Interviewer: A tyrosine on one of the target's helices marks this site, with lysines farther along the same helix. The target is an N-acetyltransferase from Litoribacter: MEAITFKRNLDQSNSSIVAVEQEKEVGRIEFSLQSSKLTINHTEVSPEKRGGELAKTLVFKTKELSEEKNIGIESNCPYAKKVLQKEKE

The starting nanobody is: QVQLVQSGGGLVQAGGSLRLSCAASVRISNSYDVGWYRQAPGKQRELVADIDSNGRTDYADSGKGRFTISRDNAKNTVYLQMNRLKPEDTAVYYCHAVNAFGGNIEAWGQGTQVTVSS

Modelled complex:
């Protein structure tokens, strides 16, 4: 049972959530954490995870983090920006 | 790198239909989310419909029930079928592709005018 695990690396402007499968990084989302907002800067998944849900999952996990911290979320990454726009009702 | 070429559009009376096409220079299935946006004069560009890399579709309220996005993987083409058009649908329509899996890669089509007369 190889599950993908997600690790948070929180370091202000140099933060990330990385997806790990069988001890290999298979995806990551990079962002800045500030007192009032989280800004996504990059989203990437390995070629073998294309056609799946991993990239979208990384964006959602980052949104969850912003909700936990009670701060806004925005994105400089075009993919994540689109995903976040679609989540607005 | 990715080039999107649009076709379709034009002038149509209210209640009519149009089909917009967006042909990609590279394979878009499994790698790109493709959406249709529109921009009316003096307004911000807004998302109308989206089809993700897995084929899942999503629609803005303004076109829900009237617009259908679809993808023909063999032709590397995405379509927007617009039915029961209203004058408020008048805008320049753009297709947009974004890579779901890496880099900050995106591309925009050249735009096509849709004009709905009352």
């Amino acid at each position: 049972m190889e599950a993908i695990t997600f690790k948070r690396n929180l370091d202000q402007s140099n933060s990330s959530i990385v997806a790990v499968e069988q001890e290999k990084e298979v995806g990551r989302i990079e962002f800045s954490l500030q007192s009032s907002k989280l800004t996504i800067n990059h989203t990437e998944v390995s070629p073998e995870k294309r056609g799946g849900e991993l990239a979208k999952t990384l964006v959602f996990k980052t949104k969850e983090l912003s909700e936990e911290k009670n701060i806004g979320i925005e994105s400089n990454c075009p993919y994540a920006k689109k995903v976040l726009q679609k989540e607005k009702e | 790198q990715v080039q999107l070429v649009q076709s379709g559009g034009g002038l149509v009376q209210a209640g009519g239909s149009l089909r917009l096409s967006c042909a990609a220079s590279v394979r878009i299935s499994n790698s790109y989310d493709v959406g249709w946006y529109r921009q009316a004069p003096g307004k911000q560009r807004e998302l109308v419909a989206d089809i993700d890399s897995n084929g899942r579709t999503d629609y803005a309220d303004s076109g829900k029930g009237r617009f259908t996005i679809s993808r023909d993987n063999a032709k590397n083409t995405v379509y927007l079928q617009m039915n029961r058009l209203k004058p408020e649908d008048t805008a320049v329509y753009y297709c947009h592709a974004v890579n779901a899996f890496g880099g900050n890669i995106e591309a925009w089509g050249q735009g096509t005018q849709v004009t709905v007369s009352s």

How should we read the results?

Designer: Every structure and verdict on binding is computed, with no measurement behind it. Numbering runs sequentially along each chain, without an antibody scheme. Substitutions are always in the nanobody, and each step is made on, and compared with, the best design so far.

Interviewer: We begin in CDR2, with arginine 56 to histidine. Arg56 has no steady target contact.

Designer: Predicted affinity is about unchanged. His56 only grazes the target's Glu53, so little seems gained or lost. Arg56 stays.

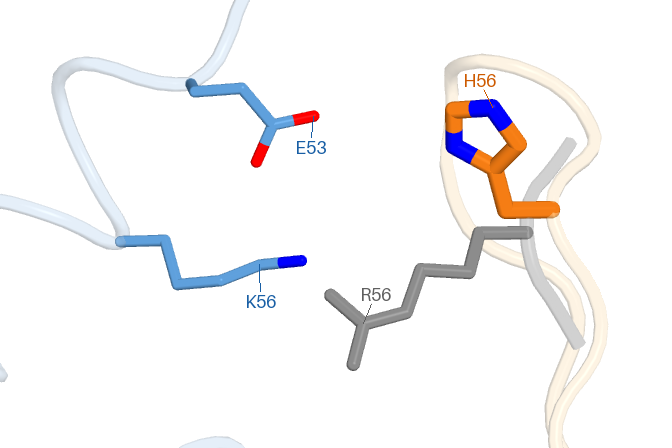
Arginine 56 to histidine near the target's Glu53 and Lys56, with the old side chain gray, the new one orange and target residues blue. In every panel, a dashed line is a polar contact in that particular model; the description keeps to bonds found in a majority of the models.

Interviewer: What about alanine 100 to valine with glutamate 106 to glycine? These CDR3 residues rest on the target's Tyr79 and Pro78, respectively.

Designer: The calculation disfavors the pair and finds no reliable pose. Valine may crowd the ring, or glycine may give up useful packing. Neither is kept.

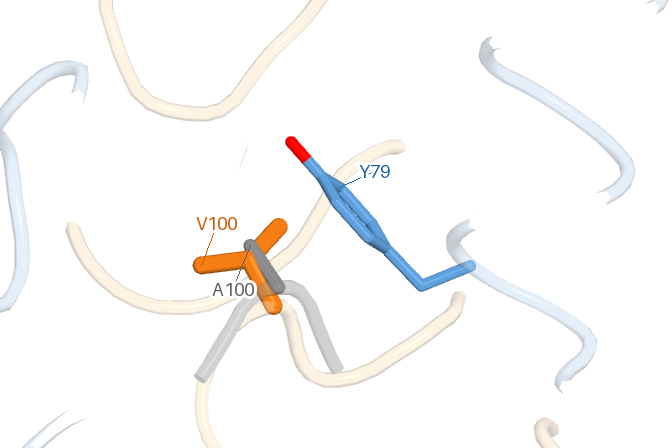
Alanine 100 to valine, overlaid on the earlier pose, beside the target's Tyr79.

Interviewer: Next are asparagine 30 to tyrosine, in CDR1, and asparagine 104 to serine, in CDR3. Asn30 shares a backbone hydrogen bond with the target's Gly51, and Asn104 lies against Pro78.

Designer: Computed binding goes down, and both are dropped. With no dependable pose, the cause is unclear.

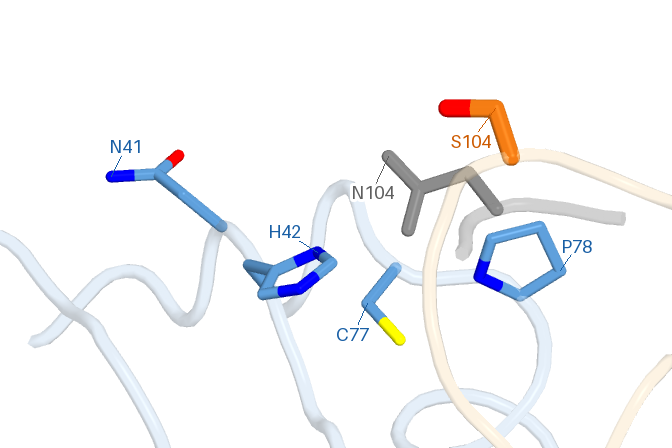
Asparagine 104 to serine near the target's Asn41, His42, Cys77 and Pro78.

Interviewer: And aspartate 52 to glutamate, in CDR2? Asp52 forms a salt bridge with the target's Lys56, close to the like-charged Glu53.

Designer: Predicted affinity increases. Glu52 retains both neighbors and also bridges to the target's Lys86, as the nanobody's Asp58 now does. The extra methylene probably lets the carboxylate reach both lysines. Glu52 is carried forward.

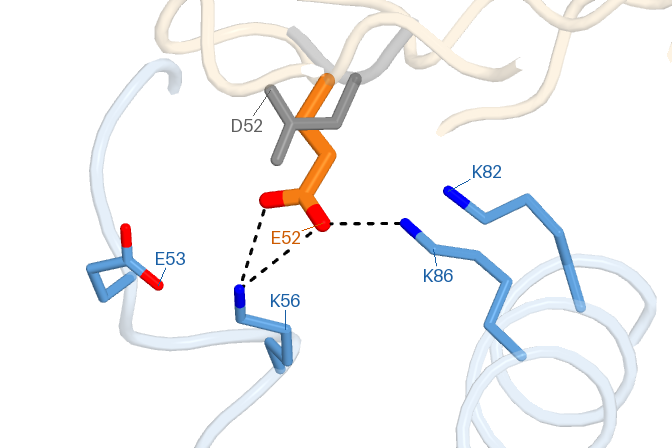
Aspartate 52 to glutamate among the target's Glu53, Lys56, Lys82 and Lys86.

Interviewer: Now aspartate 58 to glycine, in CDR2, and glycine 102 to aspartate, in CDR3. Asp58 packs and pairs with the target's Lys86, while Gly102 brushes Glu44.

Designer: This is expected to be a stronger binder, and both are kept. Gly58 loses the lysine, and Asp102 only skims the target's His42 and Thr43. The nanobody's Asn104 leaves Pro78, while its Gly103 gains a backbone hydrogen bond with Tyr79. A resettled CDR3 may outweigh the lost salt bridge.

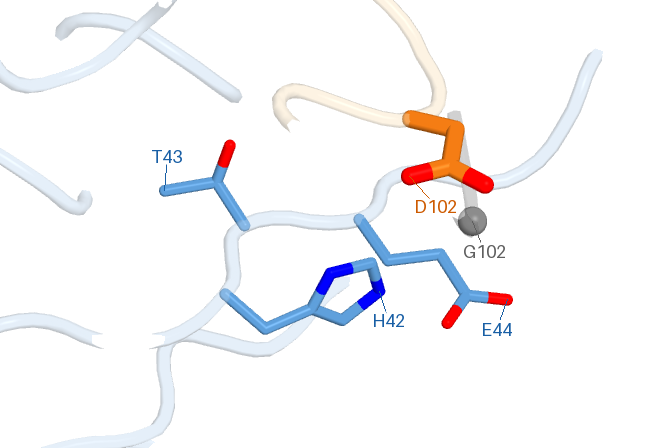
Glycine 102 to aspartate beside the target's His42, Thr43 and Glu44.

Interviewer: Then come asparagine 30 to glycine and glycine 58 back to aspartate. Asn30 now leans on the target's Arg50, and Gly58 has no lasting contact.

Designer: The calculation favors this, so both go forward. Gly30 makes no steady contact, but Asp58 recovers its packing and salt bridge with Lys86, and the nanobody's Asp50 settles against the target's Lys82. The restored charge pair plausibly helps, though its share is unknown.

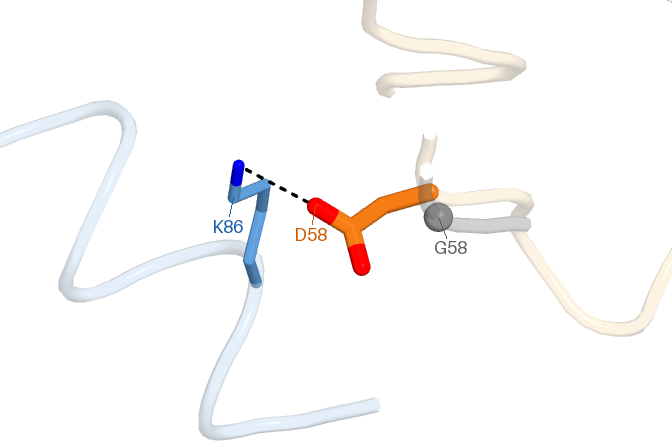
Glycine 58 to aspartate next to the target's Lys86.

Interviewer: How about asparagine 54 to serine, in CDR2, with asparagine 99 to arginine, in CDR3? Asn54 lightly touches the target's Gly51 and Glu53, and Asn99 grazes Tyr79.

Designer: Predicted affinity decreases, so neither stays. The new residues make the same faint contacts, and the nanobody's Phe101 slips off the target's Pro47. That offers little explanation.

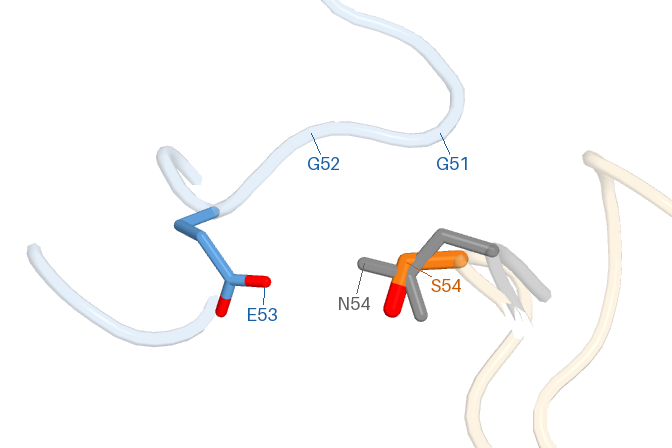
Asparagine 54 to serine by the target's Gly51, Gly52 and Glu53.

Interviewer: Take arginine 56 to serine and aspartate 102 to glutamate. Arg56 now bridges to the target's Glu53, near the like-charged Lys56, and Asp102 skims His42 and Thr43.

Designer: Computed binding holds about level, and neither is adopted. Ser56 loses contact. Glu102 packs and hydrogen-bonds with His42 but approaches the target's negative Glu44. The nanobody's Val98 gains packing on Lys82, while Phe101 leaves Pro47. Gains and losses may cancel.

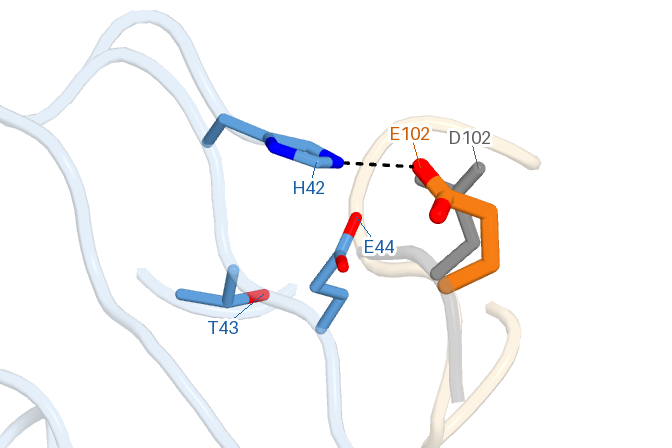
Aspartate 102 to glutamate near the target's His42, Thr43 and Glu44.

Interviewer: What of phenylalanine 101 to leucine with aspartate 102 to asparagine? Phe101, in CDR3, covers the target's Val45 and Pro47 and shares a backbone hydrogen bond with Val45. Asp102 still skims His42 and Thr43.

Designer: The pair is predicted to be helpful and joins the best design so far. Leu101 keeps its hold on Val45 and trades Pro47 for the target's Arg50, while Asn102 remains a light contact. The nanobody's Ser31 gains a hydrogen bond to Arg50, and Val98 meets Lys82. Leucine may fit better, or removing a charge near Glu44 may help.

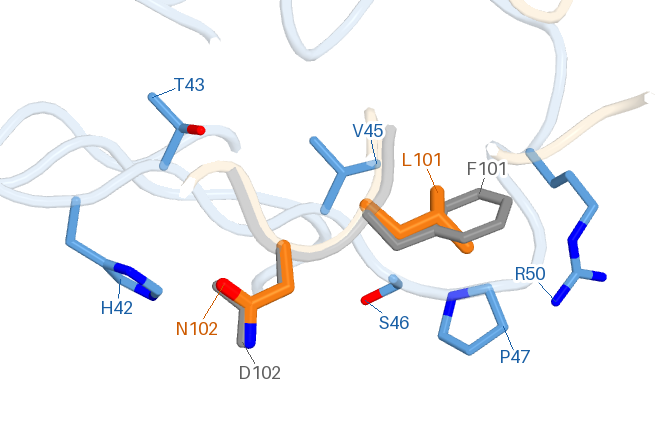
Phenylalanine 101 to leucine and aspartate 102 to asparagine, with the target's His42, Thr43, Val45, Ser46, Pro47 and Arg50.

Interviewer: Next, glycine 30 to serine and valine 98 to tryptophan. Gly30 now has a backbone hydrogen bond with the target's Gly51. Val98, in CDR3, sits against Pro78, Tyr79 and Lys82.

Designer: This variant is expected to be a weaker binder and is set aside. Both residues keep those contacts, with Ser30 adding packing on Arg50 and Trp98 a hydrogen bond to Pro78's backbone. Yet the nanobody loses Ser31's bond to Arg50, Asp50's packing on Lys82 and Arg56's bridge to Glu53. The bulky indole may displace it.

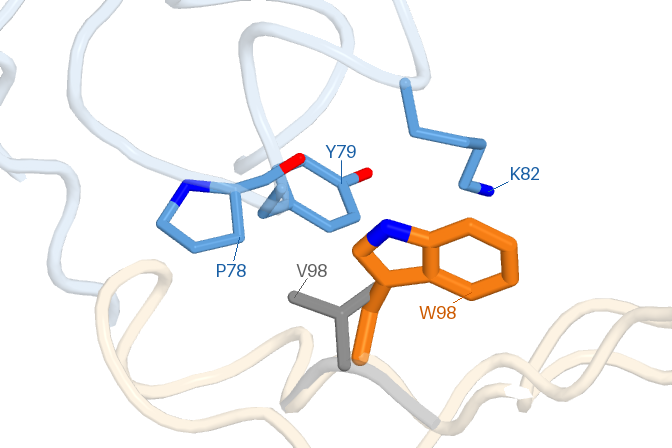
Valine 98 to tryptophan against the target's Pro78, Tyr79 and Lys82.

Interviewer: And asparagine 99 to leucine with asparagine 104 to tyrosine? Asn99 grazes the target's Tyr79. Asn104 now packs against His42 and hydrogen-bonds to it and to Asn41's backbone.

Designer: Predicted affinity decreases sharply, and both are discarded. Leu99 still grazes Tyr79, while Tyr104 merely brushes His42, Cys77 and Pro78. The nanobody's Gly103 loses a hydrogen bond to Thr43, and its Asp61 nears the target's like-charged Glu89, although Leu101 gains Pro47. Losing the amide's hydrogen bonds at 104 is a likely contributor.

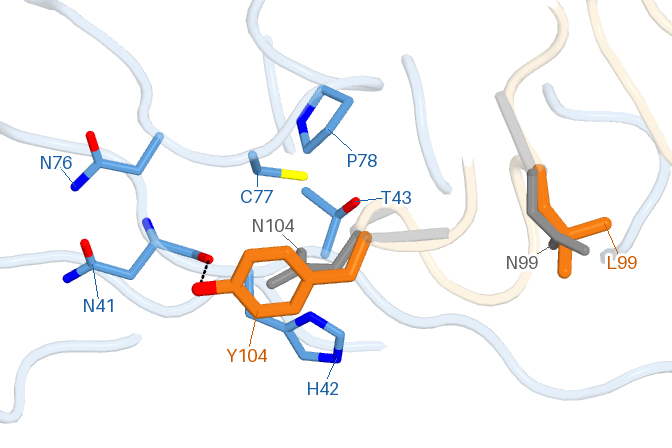
Asparagine 104 to tyrosine and asparagine 99 to leucine, with the target's Asn41, His42, Thr43, Asn76, Cys77 and Pro78.

Interviewer: Consider glycine 103 to isoleucine with asparagine 104 to serine. Gly103's backbone hydrogen-bonds to the target's Thr43 and Tyr79, and Asn104 holds Asn41 and His42.

Designer: The calculation strongly disfavors them, and no convincing pose emerges. Isoleucine may not fit where the backbones come so close, and serine may fall short of asparagine's partners. Both originals remain.

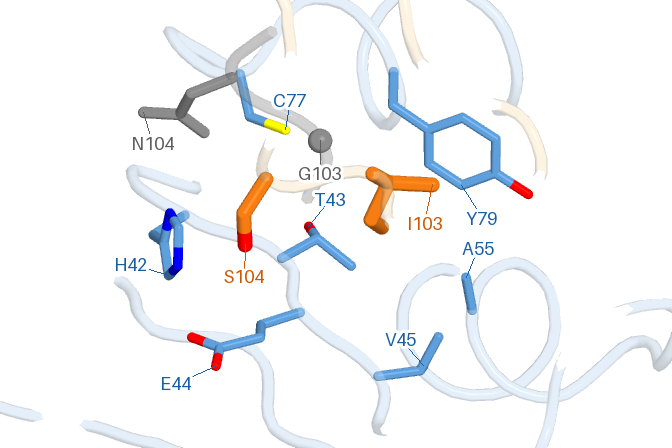
Glycine 103 to isoleucine and asparagine 104 to serine amid the target's His42, Thr43, Glu44, Val45, Ala55, Cys77 and Tyr79.

Interviewer: What does aspartate 50 to threonine do? Asp50, in CDR2, packs and forms salt bridges with the target's Lys82 and Lys86.

Designer: It is predicted to be very harmful, leaving no reliable pose. Neutral threonine cannot balance the lysines' charge, which suggests that this carboxylate anchors the interface. Asp50 stays.

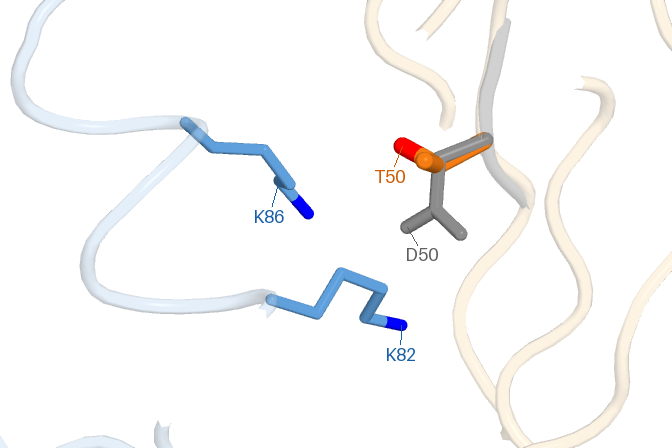
Aspartate 50 to threonine, overlaid on the earlier pose, by the target's Lys82 and Lys86.

Interviewer: How does glycine 30 to glutamate fare? Gly30's contact is the backbone hydrogen bond with the target's Gly51.

Designer: It is predicted to be harmless, without a clear gain, so Gly30 stays. Glu30 preserves that bond and rests on the target's Arg50 without forming a salt bridge. The backbone seems to make the useful contact.

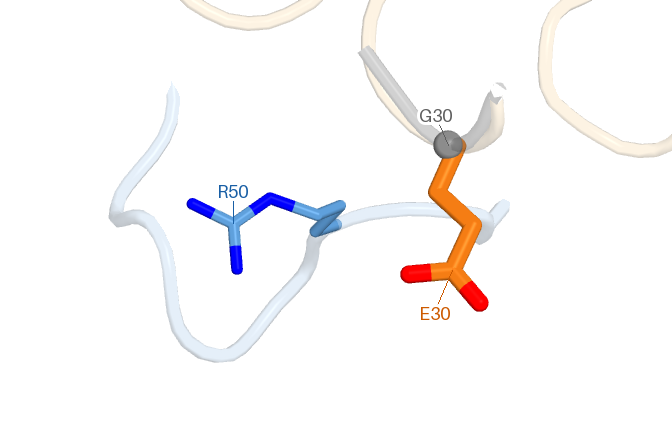
Glycine 30 to glutamate beside the target's Arg50.

Interviewer: Then glutamate 52 to arginine? Glu52 bridges the target's Lys56 and Lys86, near Glu53.

Designer: Computed binding goes down steeply, with no trustworthy pose. Arginine could in principle pair with Glu53, but repulsion from the lysines probably dominates. Glu52 is retained.

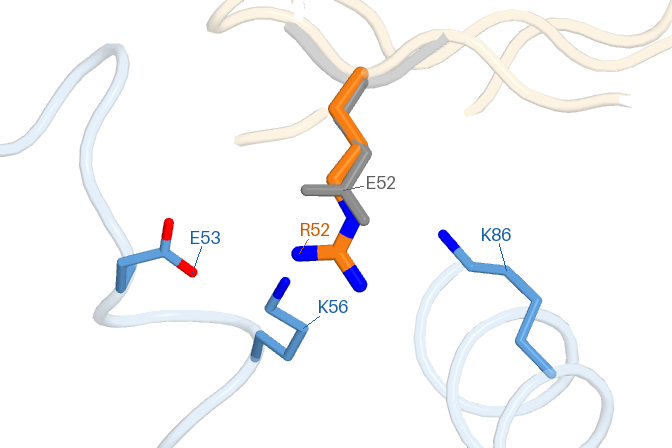
Glutamate 52 to arginine, overlaid on the earlier pose, near the target's Glu53, Lys56 and Lys86.

Interviewer: Now leucine 101 to glutamate and glycine 103 to serine. Leu101 lies on the target's Val45 and Arg50, with a backbone bond to Val45, and Gly103 links Thr43 and Tyr79.

Designer: Expect a much weaker binder from this pair, so neither is kept. Glu101 retains leucine's contacts. Ser103 hydrogen-bonds to His42 and Thr43 but loses Tyr79. The nanobody's Ser31 and Asn54 lose hydrogen bonds to Arg50 and Glu53, its Glu52 moves away from Glu53, and Asp61 nears Glu89. A charge against Val45 may be costly, or serine may shift the loop.

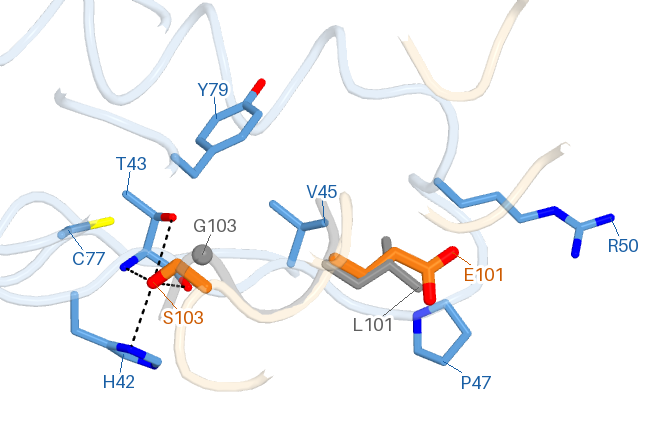
Leucine 101 to glutamate and glycine 103 to serine, with the target's His42, Thr43, Val45, Pro47, Arg50, Cys77 and Tyr79.

Interviewer: And aspartate 33 to serine, in CDR1? Asp33 packs against the target's Lys82 and forms a salt bridge with it.

Designer: Predicted affinity hardly moves, and Asp33 stays. Ser33 only grazes Lys82, but the nanobody's Tyr37 now packs there. That, with Asp50 still supplying charge, may compensate.

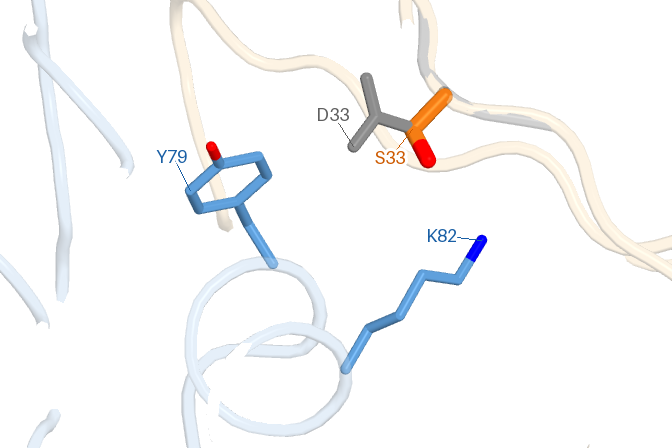
Aspartate 33 to serine near the target's Tyr79 and Lys82.

Interviewer: What about glycine 30 to arginine with leucine 101 to tyrosine? Gly30 bonds to the target's Gly51, and Leu101 holds Val45 and Arg50.

Designer: The pair is disfavored by the calculation and dropped. Tyr101 keeps leucine's contacts, but Arg30 loses Gly51 and sits near the positive Arg50. The nanobody's Ser31 and Gly103 lose hydrogen bonds to Arg50 and Thr43. Repulsion may contribute, though tyrosine's effect is not isolated.

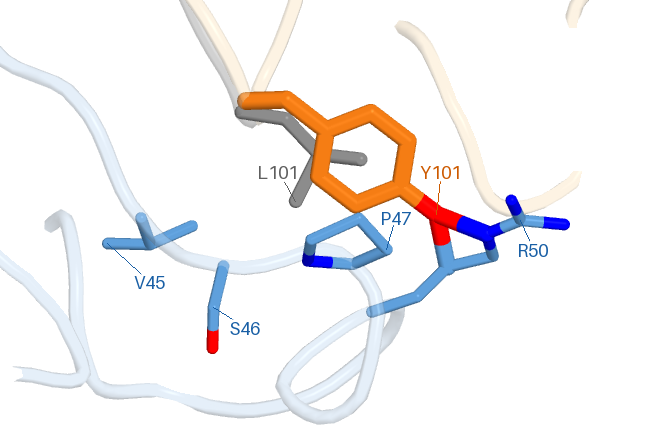
Leucine 101 to tyrosine by the target's Val45, Ser46, Pro47 and Arg50.

Interviewer: Which design comes out best overall?

Designer: The one with Gly30, Glu52, Leu101 and Asn102. It has a confidently modelled interface and is expected to be a far stronger binder than the start: QVQLVQSGGGLVQAGGSLRLSCAASVRISGSYDVGWYRQAPGKQRELVADIESNGRTDYADSGKGRFTISRDNAKNTVYLQMNRLKPEDTAVYYCHAVNALNGNIEAWGQGTQVTVSS

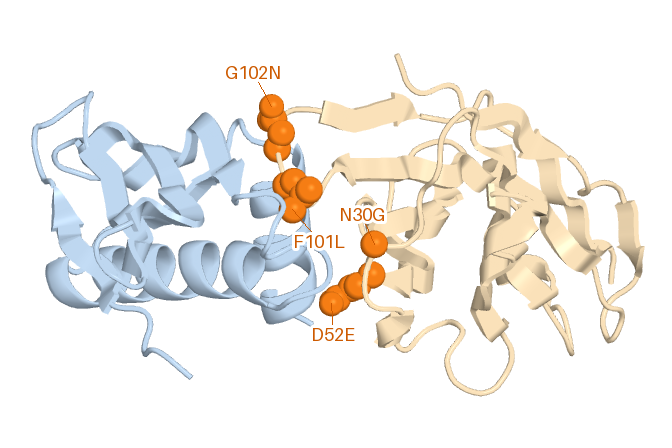
The final complex, with the target pale blue, the nanobody pale orange and side chains that differ from the start as orange spheres.

Interviewer: So what does this target want?

Designer: The predictions favor acidic CDR2 side chains facing its Lys56, Lys82 and Lys86. The nanobody's Asp50 and long-reaching Glu52 have the clearest support, with Asp58 alongside, whereas the salt bridges from Asp33 and Arg56 appear dispensable.

In CDR3, they favor compact Val98 and Ala100 against the target's Tyr79, hydrophobic Leu101 on Val45, Gly103 for backbone bonds to Thr43 and Tyr79, and Asn104's amide at Asn41 and His42. That evidence comes from paired substitutions, so it is less certain.

Above all, they argue against removing the nanobody's charge at 50 or reversing it at 52. More tentatively, avoid bulk at 98, any side chain at 103, replacing Asn104, and a positive residue at 30 beside the target's Arg50.